# Two Helices on a Cyclotransferase: A Study in Side-Chain Fit

## The target and its site

The target is a glutathione-specific gamma-glutamylcyclotransferase from *Methyloceanibacter*, and the chain used here may be only one domain of it. Enzymes of this family break down glutathione. Every structure and every outcome below is computed, not measured: the effect of each edit is inferred from how a structure prediction model judges the interface.

Target sequence: MWLFGYGSLMWDGWETRYGCRQRVHAVAPEHRRVFNKKSLERWGTHAQPGLTLNLAPAHEEAHRCRGIAFEFPDEHQTEIEAYLSARETCHASEIAVRLPDEAVTARTYIYDGPRLIENGLTLQERAAMILVAEGIAGSSYDYIANVRAHLDRLGVNDPAVDELWHAVAAARNGDKYE

The site centers on a target helix running from T78 to R87 and the loop that follows it, T89 to H91. Around these lie K38 on a strand and three loop regions, containing L40 and E41, H46, and Y111, P114 and R115. The surface mixes acidic residues (E41, E79, E81), basic ones (K38, R115) and small or nonpolar patches (A82, A86, P114).

The binder is a minibinder of 76 residues.

Starting design: HKTIEEQVKEAFENYLDLINSVYELAKEAGLPFLEYGLDLIRKFKNDVKEIDPNFSEEKYADYFSELEKRVDKLSQ

A model of the two together, with the target as the first chain:
């Protein structure tokens, strides 16, 4: 079975527990990264929620999500799905994924629950949320900084991450951006 | 536009479905279910707090009791 990671699954080492056979760079051609999932405990609170990664439909080639595809023995599928469904609080979605030499159907976790942000929040409004939110694992600022650092180490460019990071960084530095 | 009560009911139904699905997966994989079940209940409570700014445990006690009963039954 194939699984597509676009966030912490790309770098937290989770796959080593389940006999991962391959770990390769991949593209989800129909999806883009988005910070639209509230964090109410780890990276924020109920009063000041943080924002974490999710996937949404891609409309432009430049926004297609570049992530990591993991291959596992099919005998581990139910164990992996139990773990990830509980971790991600949603059911698996099947998506098209392009590997270097082939296209596959991979499982991924796209959050669709009540922790999604309201439609119409601007880039600046999301940046303001990230600047102030702090949770038991750290600040929402530290979360996006860590995402950007990990993507950079993996050689992955993502315009949605870059755009939001720059808005957050500018707002943190005050008058640097007008 | 959904009311707060409708949103909480949907969240309850989604978490009940997740609990049942994770149970069947954990059973098939030979894994203990209880820790997953308790974690999902905690996450449901956090979602209800997000939906309803006037949250109290008493207000939603029937939903919490139902999920707790379900997890307890499935963990036997």

Two binder helices make the modelled interface. In helix 1, D17 hydrogen-bonds to target H91, L18 covers T89, C90 and H91, and L25, E28 and A29 lie along the target helix. In helix 2, Y36 rests on Y83 and A86, R42 pairs with E41, K43 reaches the backbone of A86 and R87, D47 pairs with R115, and E50 pairs with K38. Each variant below is compared with the running best, which at first is this starting design.

## Helix 1 along the target helix and the H91 loop

The first variant is A26W, in binder helix 1. With A26W in place, the binder appears to underperform the running best by a wide margin. A26 makes only marginal contact with target A82, and with tryptophan there the model finds no placement it trusts. The likely reason is size: a large ring system replaces a methyl group where the two chains already lie close. The starting design is kept.

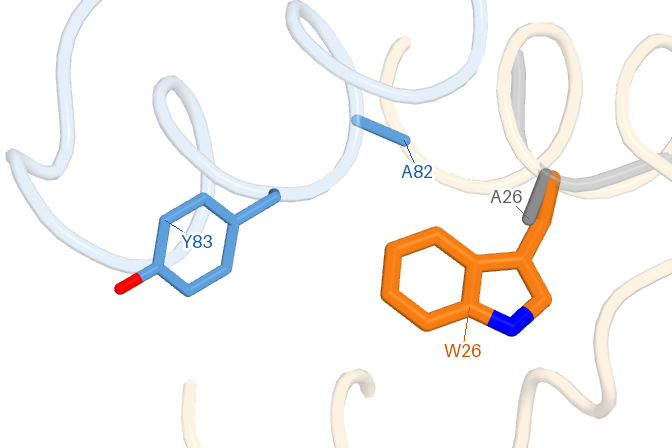
Close-up of A26W laid onto the earlier design's pose, with the old side chain in gray, the new one in orange and target residues A82 and Y83 in blue. In every panel, a dashed line is a polar contact in that particular model; the discussion ignores those that don't recur across predictions.

The next variant is L18H, also in helix 1. In the L18H variant, predicted recognition of the target is poorer than in the running best. L18 lies across target T89, C90 and H91; with histidine, the docked arrangement is no longer predicted with confidence. Leucine's nonpolar surface probably suits this patch better than a polar ring. The edit is not carried forward.

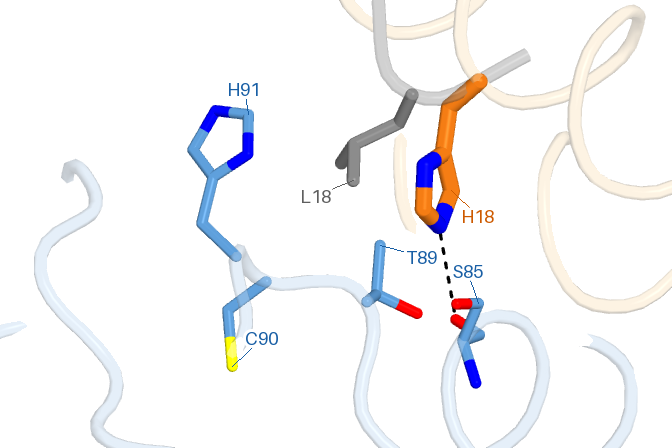
Close-up of L18H with target residues S85, T89, C90 and H91.

One turn further along helix 1 comes S21P. With S21P, the predicted affinity of the binder for the target falls. S21 only grazes target H91, so little direct contact is at stake, yet the predicted pose becomes unreliable. Proline lacks the backbone N–H that a helix normally uses, so the damage is probably to the helix itself. S21 stays.

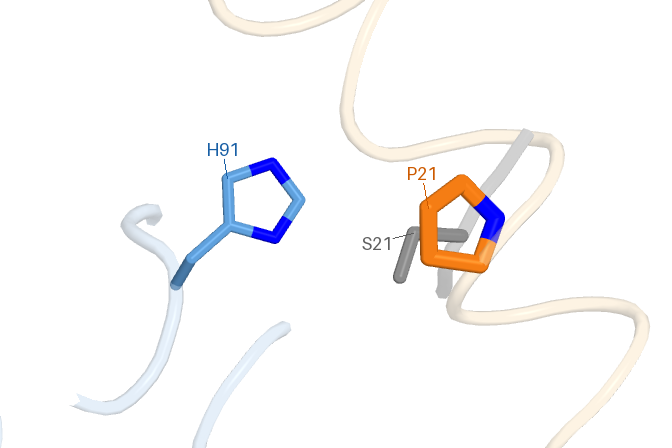
Close-up of S21P with target residue H91.

L25K changes a helix 1 residue that faces the target helix. Taken on its own, L25K appears to favor binding. The leucine touches T78, E81 and A82, and the lysine touches the same three. What changes is the character of the contact: a positive charge now sits beside the acidic E81, which plausibly accounts for the gain. L25K is carried forward, and the design containing it becomes the running best.

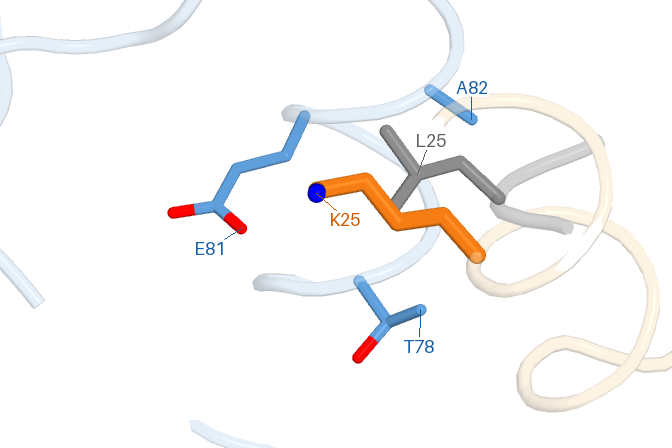
Close-up of L25K with target residues T78, E81 and A82.

L18T returns to the residue over the H91 loop. L18T — predicted call: much worse. The leucine's contacts with T89, C90 and H91 are again replaced by a pose the model does not trust. Threonine is smaller and more polar than leucine, and either property could weaken this contact. L18 is retained.

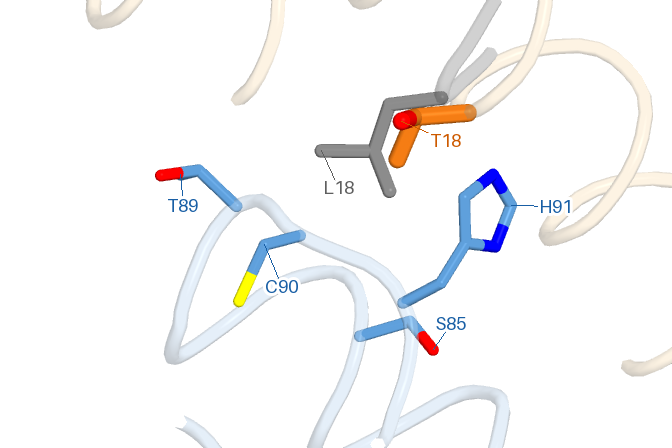
Close-up of L18T with target residues S85, T89, C90 and H91.

A29K lies near the end of helix 1, where the binder meets T78 and E79. With A29K in place, the binder appears to underperform the running best, and by a large amount. On paper the contacts look richer: the lysine still touches T78 and E79 and adds a hydrogen bond to the backbone of E75. The contacts do not explain the loss, and they show that an extra hydrogen bond does not guarantee a better predicted interface. A29 stays.

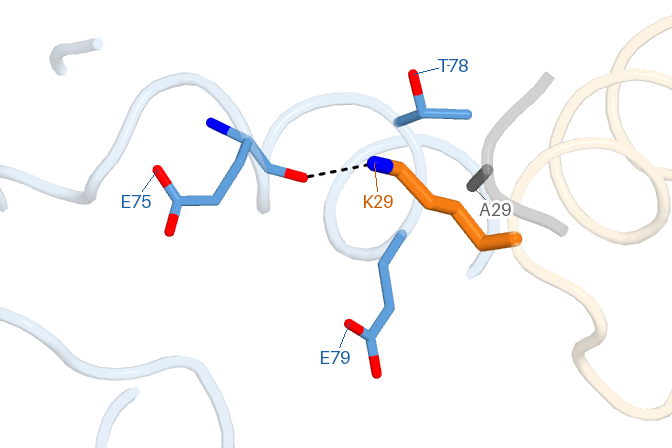
Close-up of A29K with target residues E75, T78 and E79.

## The R115 loop and the E81 corner

D47N moves to binder helix 2, opposite a basic loop residue of the target. In the D47N variant, predicted recognition of the target is far poorer than in the running best. D47 forms a salt bridge with R115. Asparagine is nearly the same size but carries no charge, so the loss of that ionic pairing is the probable cause; no trustworthy pose remains. D47 is kept.

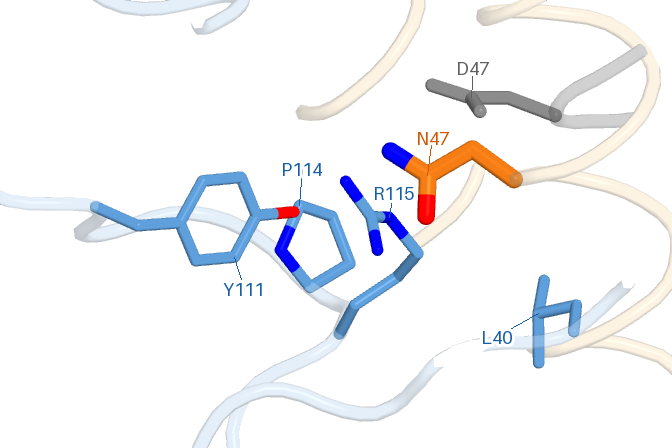
Close-up of D47N with target residues L40, Y111, P114 and R115.

K25I revisits the lysine now in the running best. With K25I, the predicted affinity of the binder for the target falls steeply. The lysine's contacts with T78, E81 and A82 give way to an uncertain pose. Isoleucine cannot offer a positive charge to E81, which agrees with the earlier change from leucine to lysine. K25 remains.

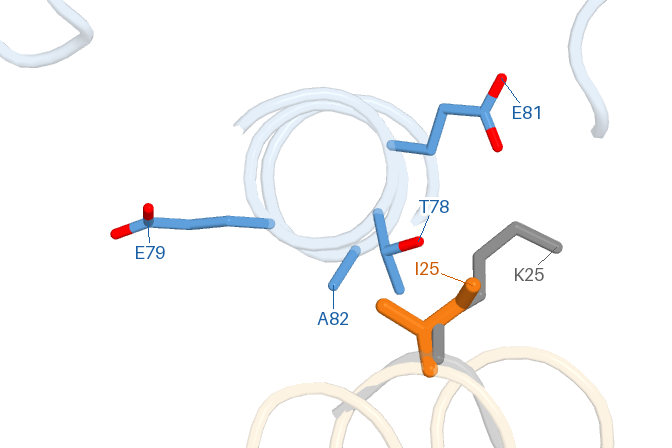
Close-up of K25I laid onto the earlier design's pose, with target residues T78, E79, E81 and A82.

## Helix 2 over A86 and E41

L40F enlarges a helix 2 residue that sits on target A86. Taken on its own, L40F appears to favor binding. The phenylalanine keeps the contact with A86 and extends to T89. Nearby, K43 gains a hydrogen bond to T89 and K49 settles against H46, while Y36 lets go of Y83. The broader nonpolar surface of the ring is a reasonable explanation, though the neighboring shifts may contribute. L40F is carried forward into a new running best.

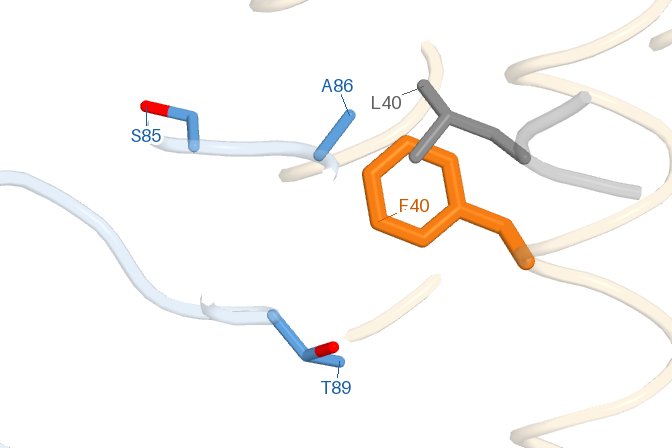
Close-up of L40F with target residues S85, A86 and T89.

R42E reverses a charge in helix 2. R42E — predicted call: worse. R42 forms a salt bridge with target E41; glutamate places a like charge close to it instead, and repulsion probably replaces attraction. The binder's L31 also loses its contact with E79. R42 stays.

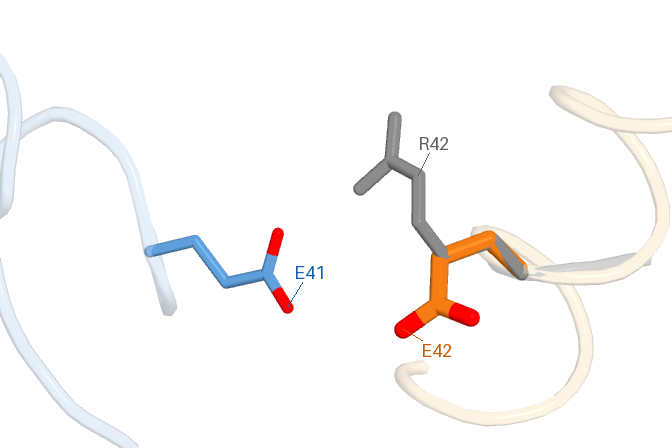
Close-up of R42E with target residue E41.

## T89 and the K38 strand

Y15L falls in helix 1, at a residue resting on target T89. With Y15L in place, the binder appears to underperform the running best by a wide margin. The leucine keeps no steady contact with the target, and a new touch between V22 and S85 does not make up for it. Leucine is smaller and lacks the aromatic ring, so it probably leaves T89 uncovered. Y15 is kept.

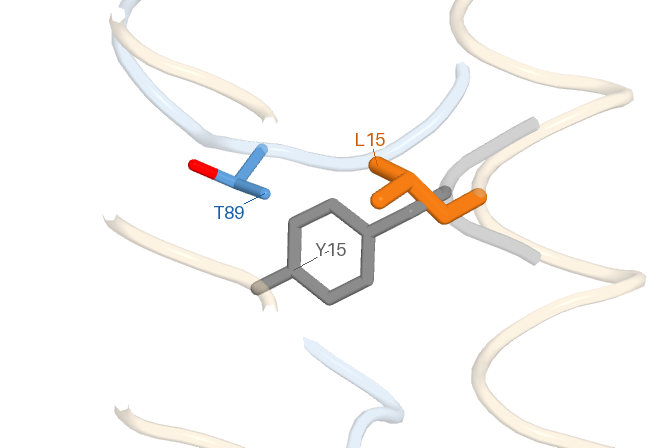
Close-up of Y15L with target residue T89.

E50D shortens an acidic side chain in helix 2. In the E50D variant, predicted recognition of the target is improved over the running best. The aspartate keeps both the salt bridge with K38 and the contact with L40. Around it, the backbone of N46 gains a hydrogen bond to H46 and D47 presses against R115, while K43 loses its packing against T89. The shorter acid may allow a closer fit without giving up its charge. E50D is carried forward, joining L25K and L40F in the running best.

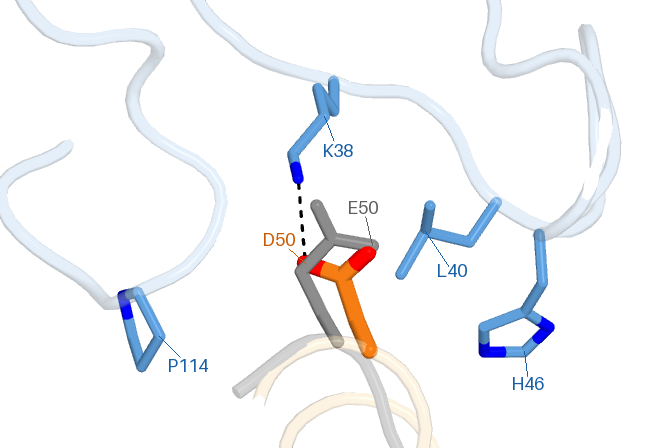
Close-up of E50D with target residues K38, L40, H46 and P114.

## From A86 to the edge of helix 1, and back

Y36F removes a single hydroxyl in helix 2. With Y36F, the predicted affinity of the binder for the target stays about where it was. Both side chains rest on A86. The ring seems to be what matters here, and the hydroxyl, which has no recorded partner, seems dispensable. The running best is unchanged.

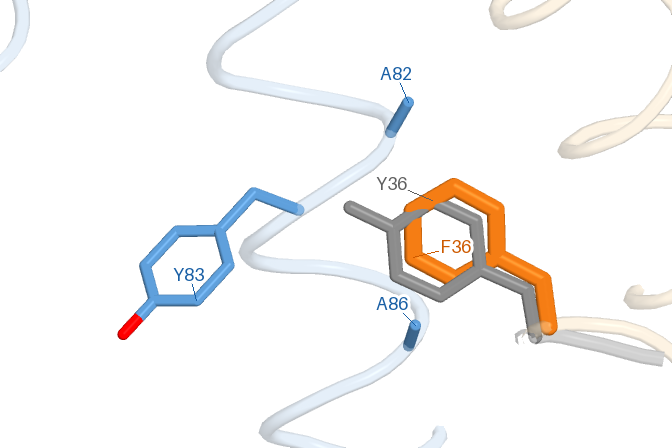
Close-up of Y36F with target residues A82, Y83 and A86.

E10D lies in the early part of helix 1. Taken on its own, E10D appears to be close to binding-neutral. Neither side chain makes a steady contact with the target, and the negative charge is preserved, so little change is expected. The running best stands.

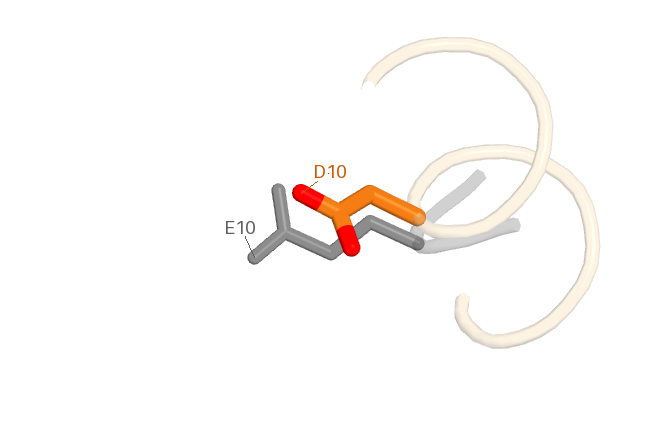
Close-up of E10D, with no target residue near enough to be drawn.

L18S tests the H91 loop contact once more. L18S — predicted call: much worse. Serine is small and polar, and the leucine's cover over T89, C90 and H91 gives way to a pose without confidence. As with histidine and threonine, the loss fits a need for nonpolar bulk. L18 stays.

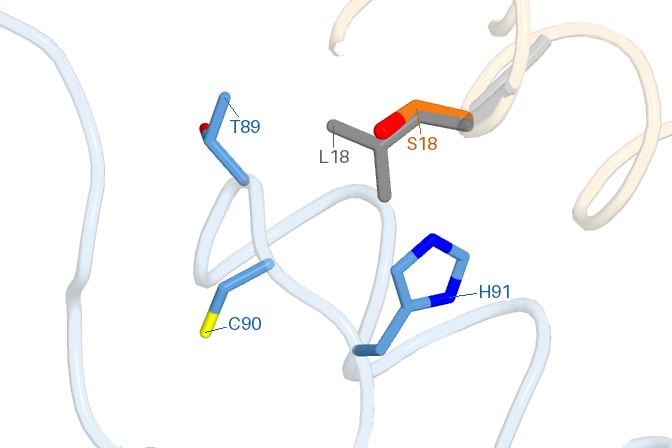
Close-up of L18S laid onto the earlier design's pose, with target residues T89, C90 and H91.

F40Y adds a hydroxyl to the phenylalanine over A86 and T89. With F40Y in place, the binder appears to underperform the running best by a large amount, and its pose is no longer predicted with confidence. Since the hydroxyl is the only difference, the added polarity or the space it takes is probably unwelcome here. F40 is retained.

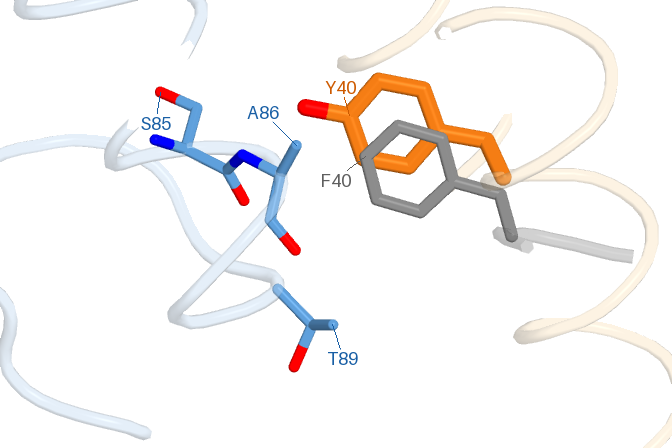
Close-up of F40Y with target residues S85, A86 and T89.

The overall best is therefore the starting design with L25K, L40F and E50D, and it is predicted to be far better than the start.

Final design: HKTIEEQVKEAFENYLDLINSVYEKAKEAGLPFLEYGLDFIRKFKNDVKDIDPNFSEEKYADYFSELEKRVDKLSQ

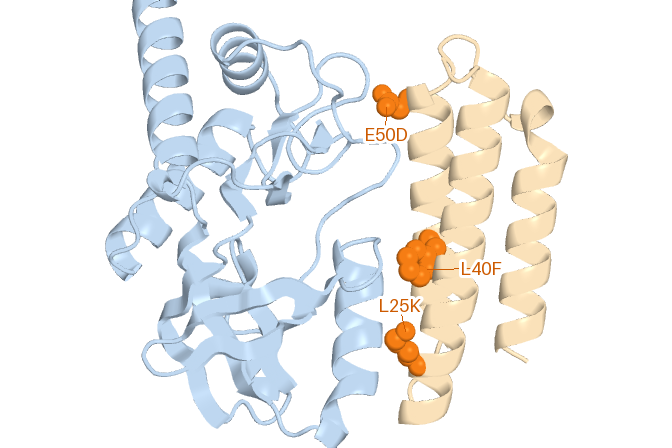
The whole final complex, with the target in pale blue, the binder in pale orange and the side chains that differ from the start as orange spheres.

## What this target wants from a binder

The predictions favor a nonpolar core flanked by matched charges. Over T89, C90 and H91, position 18 needs leucine; histidine, threonine and serine all fare worse. Nearby, Y15 covers T89 in a way leucine does not. Over A86, position 40 does best with phenylalanine, tolerates leucine less well and rejects tyrosine, whereas position 36 accepts either tyrosine or phenylalanine.

Around this core, charge should oppose charge. Lysine at 25 suits the E81 corner better than leucine or isoleucine, R42 answers E41, D47 answers R115, and an acid at 50 answers K38, with aspartate preferred to glutamate. Positive charge is not welcome everywhere near the acidic helix, however: lysine at 29 is strongly disfavored, for reasons the contacts leave open.

The predictions also warn against tryptophan at the tight position 26, proline within helix 1 at position 21, and a like charge facing E41. Position 10, away from the interface, offers little to gain from a conservative change.